A glutamine on one of the target's helices sits at the heart of this binding site, with a leucine and an isoleucine a turn further along and charged residues around the edges. The target is a DUF2267 domain-containing protein from Salinisphaera, possibly just one domain of it, and the binder is a nanobody.

Target sequence: MQTETLTAAVHNSCPDLDAQRVAQCTLITLDALGEHLSTETGDRVASGLPDDAAGALRSGSRRADTTGESVKIGVFLDKVRTRTELPPEQADSLTYAVAITLAHMLDESRVQLLRDRLPSELDRLFRD

Starting nanobody: EVQLVESGGGLVQAGGSLRLSCVASGIELSDDLNAWYRQPPGNERDWVATIYGGLKLYADSVKGRFTVSRDNAKNTLYLQMNSLEPEDTATYYCWDLYDYIWGQGTLVTVSS

Predicted starting complex, target first:
């Protein structure tokens, strides 16, 4: 899978943003998500992603190397809002679009690993 | 201490060119996501361009006119601005995702 395919899928859920802005914000969101994973989990999930997306996820997990931490979903959403510089509604919609796109594009074992190892409150990103 | 310092702003006539520089200290820019933003007088900060590895992304308003680049040996981010328009007048900021840090800004004024 190519990075363009992943960001195009995210863009379909964020049509008010231009495609290259969506691509930038997708990378920022993946980095932020990676901050809530251990390096090992980040590397395993990233191995199923295109190069740029994989790099973003790995960057976050290697920097933070998080295990066992809890985080409220509102705190995570605020981190993405701040880092993307998007209005809150757009940032939140993009965050959910990224999570849903990962769930549809990764193989089932990597999706399960990701959802099992993320803090439990962040599993809400993968639900309706 | 980690710092980003922009330079190269100034007054230029419409149709002209400028090259902005952003020198990083305390961090290495290589393999990181870096971006340029701008804040027009009295307005919100707008995204301009992003560089991440070999990937370069541009806002629609600057595409084809601006080029982002990075010289890893000099630890410097660049923004080449061509065919400048009065609407490009703004304070330009460089940004680093890894440390979530902004530079102080450099003012670009484009006169008609």
């Amino acid at each position: 899978m190519q990075t363009e395919t992943l960001t195009a899928a995210v863009h379909n859920s964020c049509p008010d943003l231009d495609a290259q802005r969506v691509a930038q914000c997708t990378l920022i969101t993946l980095d932020a998500l990676g901050e809530h994973l251990s390096t090992e989990t980040g590397d395993r999930v990233a191995s199923g992603l295109p190069d740029d997306a994989a790099g973003a996820l790995r960057s976050g997990s290697r920097r933070a190397d998080t295990t066992g931490e809890s985080v409220k979903i509102g705190v995570f959403l605020d981190k993405v809002r701040t880092r993307t510089e998007l209005p809150p509604e757009q940032a939140d919609s993009l965050t959910y679009a990224v999570a849903i796109t990962l769930a549809h594009m990764l193989d089932e074992s990597r999706v399960q690993l990701l959802r099992d190892r993320l803090p439990s409150e962040l599993d809400r990103l993968f639900r309706d | 201490e980690v710092q980003l310092v922009e330079s190269g702003g100034g007054l230029v006539q419409a149709g002209g060119s400028l090259r902005l520089s952003c020198v990083a200290s305390g961090i290495e820019l290589s393999d990181d996501l870096n971006a340029w933003y701008r804040q027009p007088p009295g307005n919100e900060r707008d995204w301009v361009a992003t560089i991440y590895g070999g990937l370069k992304l541009y806002a629609d308003s600057v595409k084809g006119r601006f080029t982002v680049s990075r010289d890893n040996a000099k630890n410097t981010l660049y923004l080449q601005m061509n065919s400048l328009e009065p609407e490009d007048t703004a304070t330009y900021y460089c940004w680093d995702l890894y440390d979530y840090i902004w530079g102080q800004g450099t003012l670009v004024t484009v006169s008609s």

Residues are numbered sequentially along each chain, without an antibody numbering scheme. All structures and binding outcomes here are computed estimates, and none has been measured.

That glutamine is the target's Gln24. At the start it forms hydrogen bonds with the binder's Tyr37 and Thr50, and lies against the binder's Trp47 and Leu57. Each variant makes one substitution in the template, the best design so far, and is compared with it.

## Proline at 56

What does proline in place of the binder's Lys56 do to the predicted strength of the complex? It weakens it greatly. This CDR2 lysine only grazes the target's Gln20, yet the variant has no reliable docked position. Proline restricts the backbone and removes an amide hydrogen, so it may distort the loop that presents the neighbouring Leu55 and Leu57.

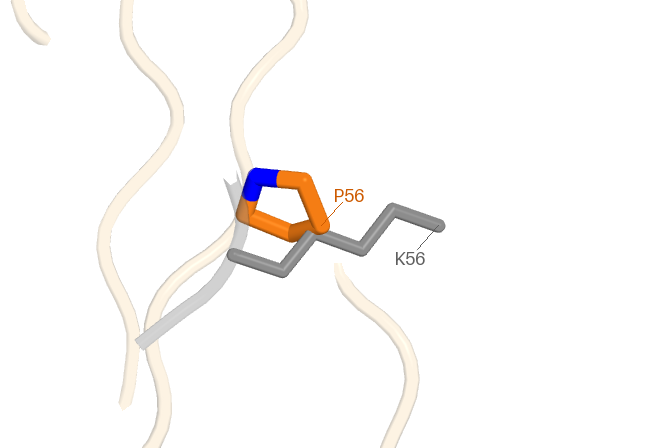
Proline in place of Lys56, with the old side chain gray and the new one orange; target residues, blue in the close-ups, are too distant to appear here. The close-ups each come from a single predicted structure, whose polar contacts are dashed; the discussion ignores those that don't recur across predictions.

## Phenylalanine at 98

How does predicted affinity change with phenylalanine in place of the binder's Tyr98? It holds steady. In CDR3, the tyrosine rests against the target's Arg63, and phenylalanine keeps that contact while also touching the target's Ser59. Elsewhere, the binder's Tyr52 shifts its packing from the target's Asp52 to Ala56. The hydroxyl at 98 appears dispensable, and the template stays as it is.

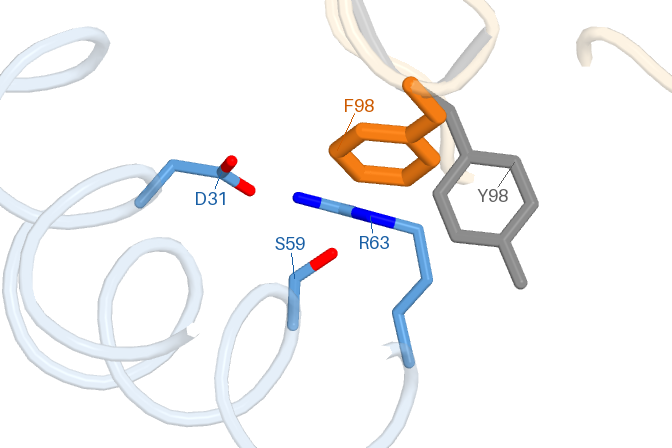
Phenylalanine in place of Tyr98, with the target's Asp31, Ser59 and Arg63.

## Phenylalanine at 52

Is a colleague justified in expecting poorer binding with phenylalanine in place of the binder's Tyr52? No, predicted binding is much stronger. The CDR2 tyrosine lies against the target's Asp52 and hydrogen-bonds to the backbone of the target's Gly55 and Ala56. Phenylalanine gives up those bonds and packs directly onto the same glycine and alanine, while the binder's Leu97 gains contact with the target's Arg83.

Such small residues leave a shallow surface where a ring can settle, and a purely nonpolar ring may sit better there, with no hydroxyl to strip of water. This variant becomes the template.

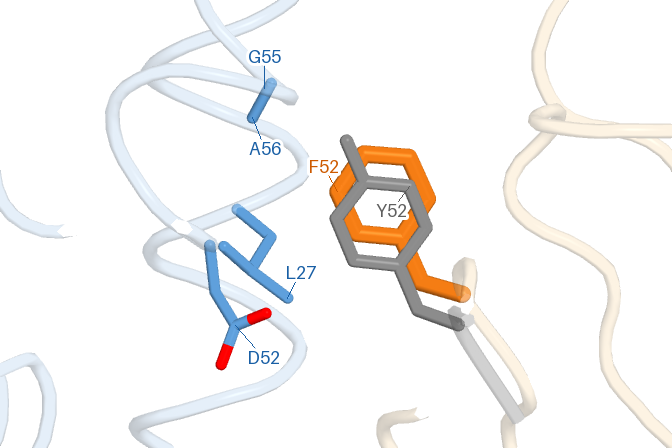
Phenylalanine in place of Tyr52, with the target's Leu27, Asp52, Gly55 and Ala56.

## Glutamine at 57

What is glutamine in place of the binder's Leu57 likely to do to binding? It is predicted to diminish it sharply. This CDR2 leucine nestles against the target's Gln20, Ala23 and Gln24, and with glutamine no convincing complex forms. Although two of those neighbours are polar, their carbon stems and the alanine's methyl group probably make a nonpolar seat that suits an amide poorly.

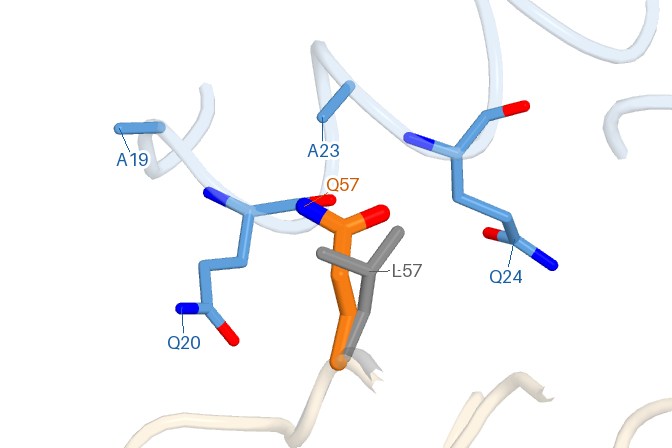
Glutamine in place of Leu57, laid onto the earlier design's pose, with the target's Ala19, Gln20, Ala23 and Gln24.

## Tryptophan at 57

Is tryptophan in place of the binder's Leu57 predicted to enhance affinity, reduce it or be neutral? It reduces predicted affinity heavily. The leucine's fit against the target's Gln20, Ala23 and Gln24 gives way to an uncertain placement of the whole binder. Tryptophan is largely nonpolar but far bulkier, which suggests that size matters here as well as polarity.

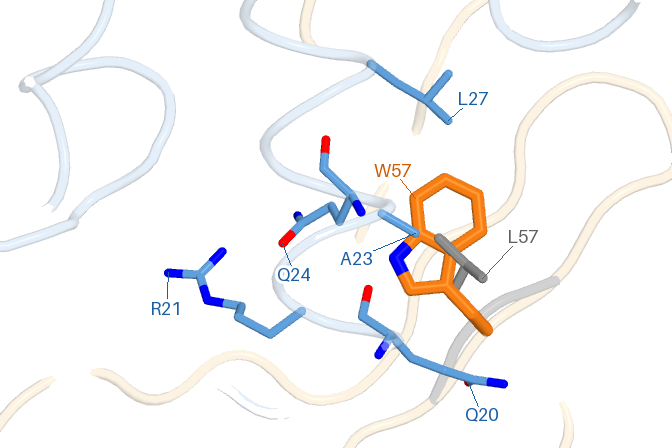
Tryptophan in place of Leu57, laid onto the earlier design's pose, with the target's Gln20, Arg21, Ala23, Gln24 and Leu27.

## Glycine at 100

What does glycine in place of the binder's Tyr100 do to the modelled strength of the complex? Nothing notable. The CDR3 tyrosine leans on the target's Arg83, whereas glycine makes no lasting contact. The binder's Trp95 now reaches that arginine, and the binder's Tyr98 loses the hydrogen bond and packing it has with the target's Ser59 in this template. The ring at 100 seems to add little, or Trp95 compensates. The template keeps its tyrosine.

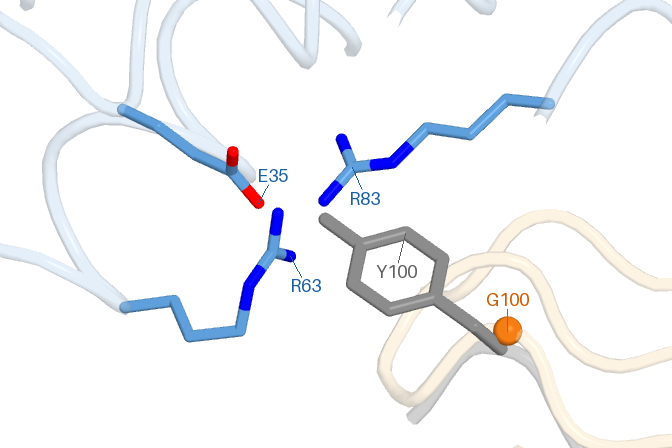
Glycine in place of Tyr100, with the target's Glu35, Arg63 and Arg83.

## Tyrosine at 55

What change in predicted affinity follows from tyrosine in place of the binder's Leu55? It falls steeply. Both side chains at this CDR2 position pack against the target's Asp52, so the contacts do not explain the loss. A long, rigid ring may simply fit less well than leucine.

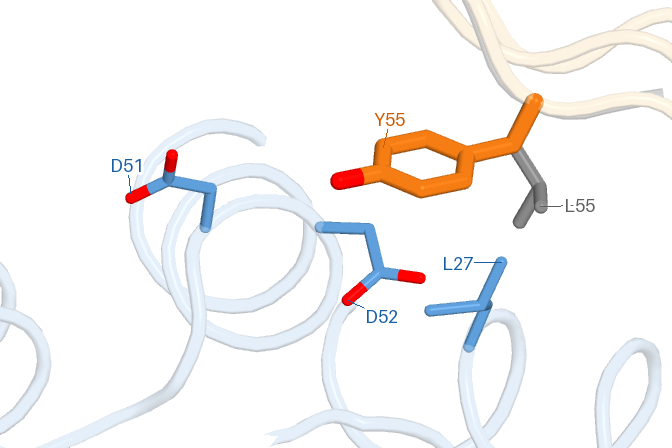
Tyrosine in place of Leu55, with the target's Leu27, Asp51 and Asp52.

## Glutamate at 57

Would you share a colleague's expectation of poorer binding with glutamate in place of the binder's Leu57? Yes, the prediction is far poorer. The model can no longer place the binder with any certainty. Glutamate brings a charge to the spot where leucine covers the target's Gln20, Ala23 and Gln24, and none of these offers an opposite charge to offset the likely cost of burying it.

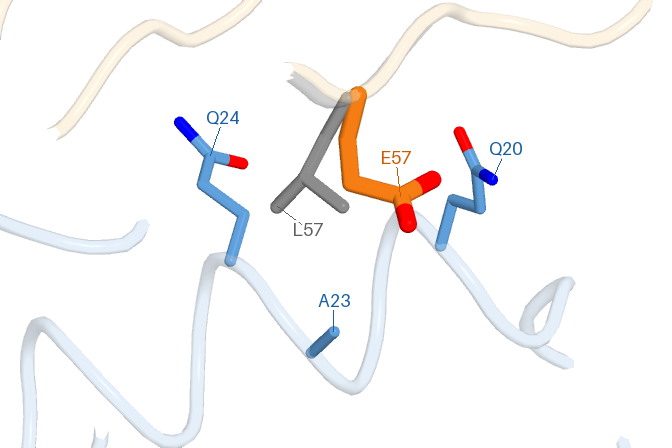
Glutamate in place of Leu57, laid onto the earlier design's pose, with the target's Gln20, Ala23 and Gln24.

## Glutamine at 100

What is glutamine in place of the binder's Tyr100 likely to do to binding? It is predicted to enhance it. Where tyrosine only rests on the target's Arg83, glutamine both packs against it and forms a hydrogen bond. The binder's Phe52 also gains contact with the target's Leu27, while the binder's Leu97 lets go of Arg83 and its Tyr98 leaves the target's Ser59.

An amide oxygen is a natural acceptor for arginine. Since glycine does about as well as tyrosine, the gain plausibly comes from the new bond, though the shifts elsewhere may contribute. This variant becomes the template, carrying Phe52 and Gln100.

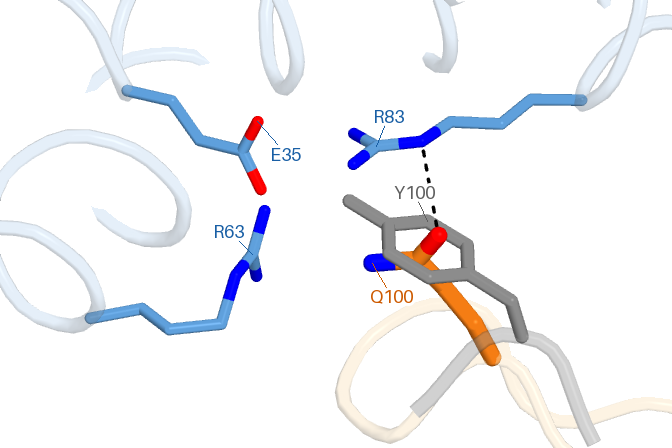
Glutamine in place of Tyr100, with the target's Glu35, Arg63 and Arg83.

## Arginine at 55

How would you classify the predicted effect of arginine in place of the binder's Leu55? It is strongly affinity-reducing. Leucine lies against the target's Asp52, so a salt bridge might seem within reach, but the variant finds no dependable binding position. As with tyrosine, a longer side chain with a polar end appears to be a poor substitute for compact packing.

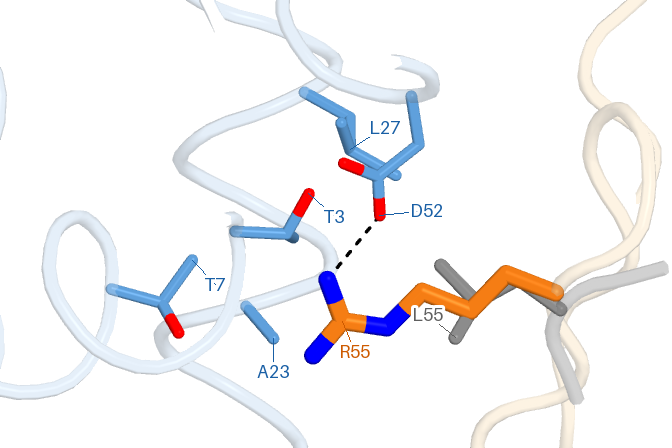
Arginine in place of Leu55, with the target's Thr3, Thr7, Ala23, Leu27 and Asp52.

## Proline at 50

What does proline in place of the binder's Thr50 do to the computed strength of the complex? It weakens it severely. At the base of CDR2, threonine both touches and hydrogen-bonds to the target's Gln24, and with proline the docking becomes unreliable. Proline has no hydroxyl and may also disrupt the strand, two effects this variant cannot separate.

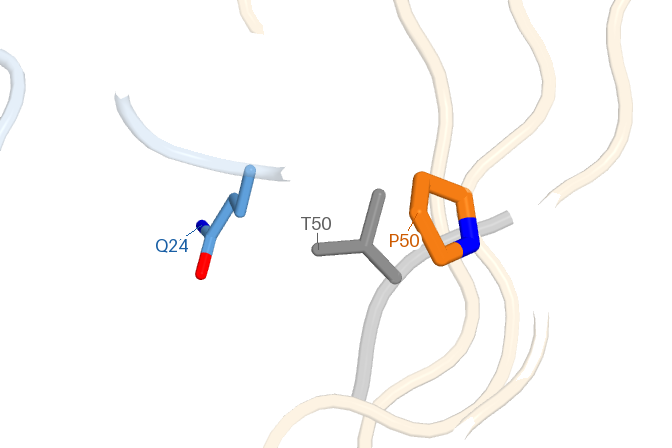
Proline in place of Thr50, with the target's Gln24.

## Phenylalanine at 57

How does predicted affinity respond to phenylalanine in place of the binder's Leu57? It drops a long way, and no trustworthy arrangement replaces the leucine's contacts with the target's Gln20, Ala23 and Gln24. Phenylalanine is fully nonpolar, so hydrophobicity alone is not enough. Taken with glutamine, glutamate and tryptophan, this suggests a seat that needs both leucine's shape and its nonpolar character.

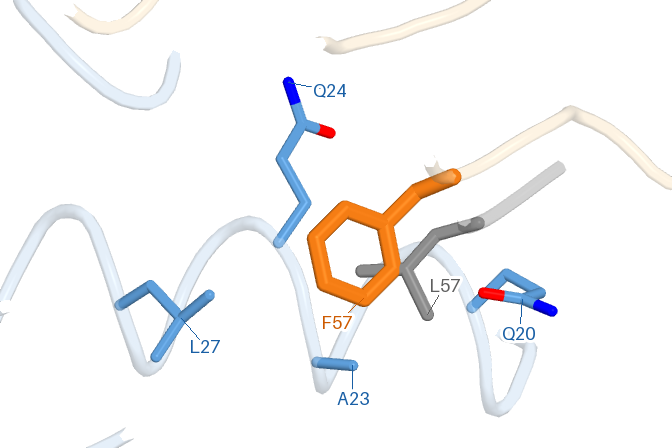
Phenylalanine in place of Leu57, with the target's Gln20, Ala23, Gln24 and Leu27.

## Isoleucine at 59

A colleague expects poorer binding with isoleucine in place of the binder's Ala59; does the model agree? Yes, predicted binding is weaker. The alanine, at the end of CDR2, just brushes the target's Asp18. Isoleucine holds no consistent contact, and the binder's neighbouring Asp60 stops packing against Asp18. The larger, branched side chain may nudge this stretch away from the target's loop.

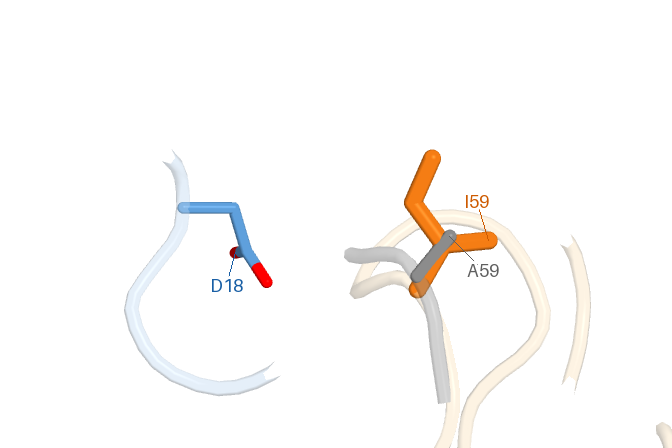
Isoleucine in place of Ala59, with the target's Asp18.

## Glycine at 97

What is the likely effect on binding of glycine in place of the binder's Leu97? A large loss is predicted. This CDR3 leucine covers the target's Ile28 and Asp31, and without it the binder has no well-defined position. Glycine removes nonpolar packing against the isoleucine and may also loosen the loop.

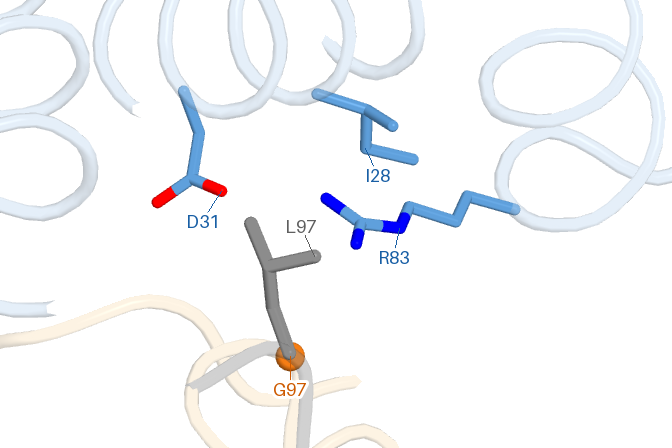
Glycine in place of Leu97, laid onto the earlier design's pose, with the target's Ile28, Asp31 and Arg83.

## Valine at 52

Does valine in place of the binder's Phe52 count as enhancing, reducing or neutral for predicted affinity? It is markedly reducing. The ring spans the target's Leu27, Gly55 and Ala56, whereas the valine variant yields no credible complex. Valine is nonpolar too, but probably too short to bridge these residues.

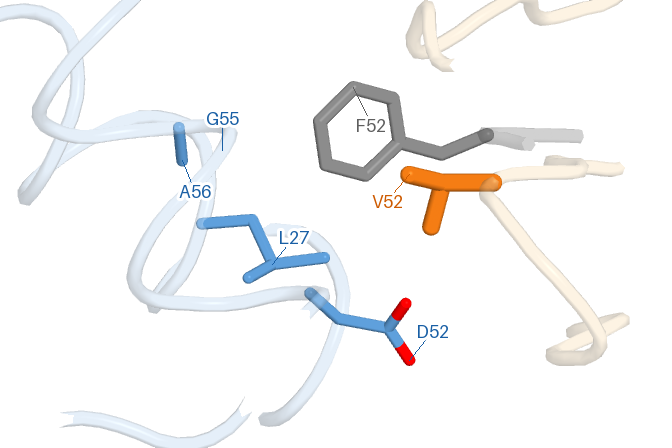
Valine in place of Phe52, with the target's Leu27, Asp52, Gly55 and Ala56.

## Isoleucine at 55

What does isoleucine in place of the binder's Leu55 do to the predicted strength of the complex? It weakens it, though less than tyrosine or arginine does. Isoleucine touches the target's Asp52 just as leucine does, so the contacts offer no explanation. Branching closer to the backbone may suit this loop less well.

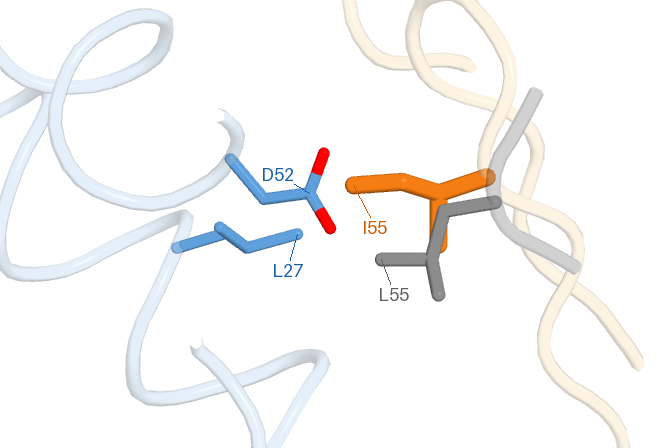
Isoleucine in place of Leu55, with the target's Leu27 and Asp52.

## Proline at 56, with Phe52 and Gln100

How does predicted affinity change when proline in place of the binder's Lys56 is tried on the current template? It falls drastically. The lysine still makes only glancing contact with the target's Gln20, and proline again leaves the docking uncertain. The same result on two templates fits a problem in the CDR2 backbone.

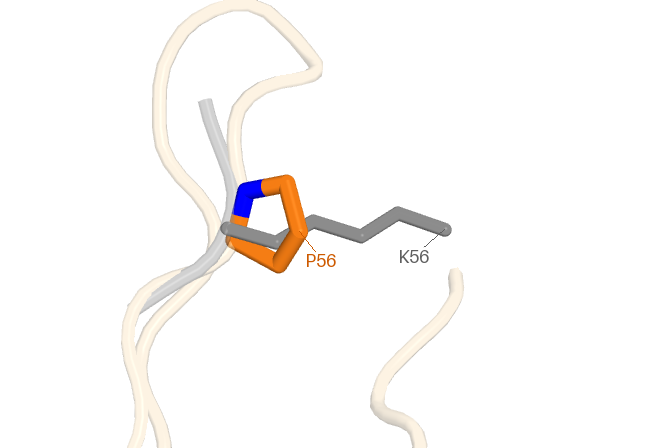
Proline in place of Lys56, laid onto the earlier design's pose, with no target residue near enough to draw.

## Isoleucine at 98

Should a colleague expect poorer binding with isoleucine in place of the binder's Tyr98? No, predicted binding is comparable. Isoleucine rests against the target's Arg63, as tyrosine does. Together with the phenylalanine variant, this suggests that the contact needs neither a hydroxyl nor a ring. The template is unchanged.

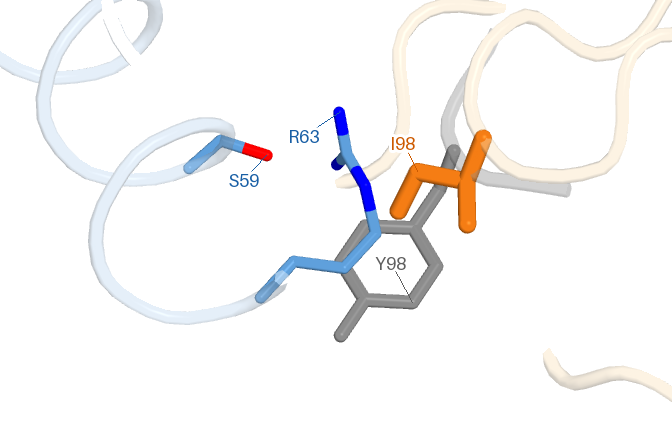
Isoleucine in place of Tyr98, with the target's Ser59 and Arg63.

## Glutamine at 57, with Phe52 and Gln100

What is glutamine in place of the binder's Leu57 likely to do to binding now that Gln100 is present? It is predicted to diminish it greatly. Once more, losing the leucine that lies against the target's Gln20, Ala23 and Gln24 leaves no reliable complex. The gain in CDR3 apparently cannot make up for a polar residue here.

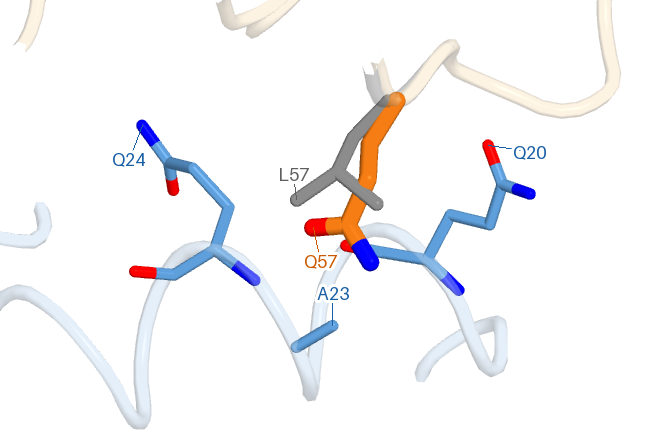
Glutamine in place of Leu57, laid onto the earlier design's pose, with the target's Gln20, Ala23 and Gln24.

## What this target wants

The best design carries phenylalanine in place of Tyr52 and glutamine in place of Tyr100. It is predicted to bind far better than the starting nanobody, with a confidently modelled interface.

Final nanobody: EVQLVESGGGLVQAGGSLRLSCVASGIELSDDLNAWYRQPPGNERDWVATIFGGLKLYADSVKGRFTVSRDNAKNTLYLQMNSLEPEDTATYYCWDLYDQIWGQGTLVTVSS

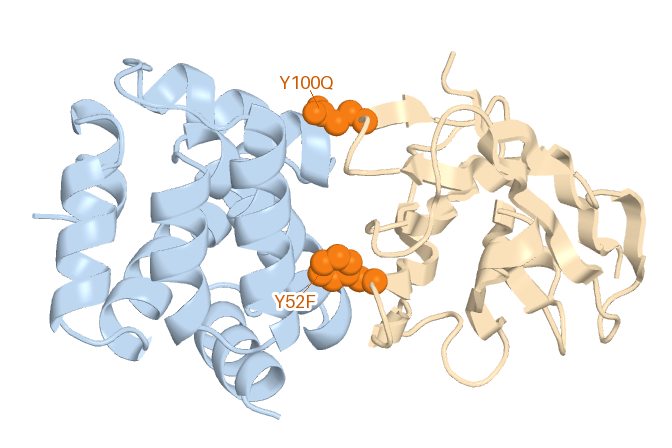
The final complex, with the target pale blue, the binder pale orange and the side chains that differ from the start as orange spheres.

The predictions favor closely fitted nonpolar side chains on the binder: phenylalanine at 52 across the target's Leu27, Gly55 and Ala56, leucine at 55 against Asp52, leucine at 57 against Gln20, Ala23 and Gln24, and leucine at 97 over Ile28 and Asp31. They also favor hydrogen-bonding partners, with the binder's Thr50 facing the target's Gln24 and its Gln100 facing Arg83. The binder's position 98 accepts tyrosine, phenylalanine or isoleucine about equally.

The binder's Tyr37 and Trp47 at the target's Gln24, its Leu33 at Leu27, its Trp95 at Ile28, and its Arg45 salt bridge to Glu85 also support the modelled interface, though no variant tests them.

In the binder, the predictions favor avoiding proline at 50 or 56, a bulky branched residue at 59, and smaller side chains such as valine at 52 or glycine at 97. They also weigh against polar, charged or aromatic replacements for Leu55 and Leu57, and at 55 even isoleucine falls short.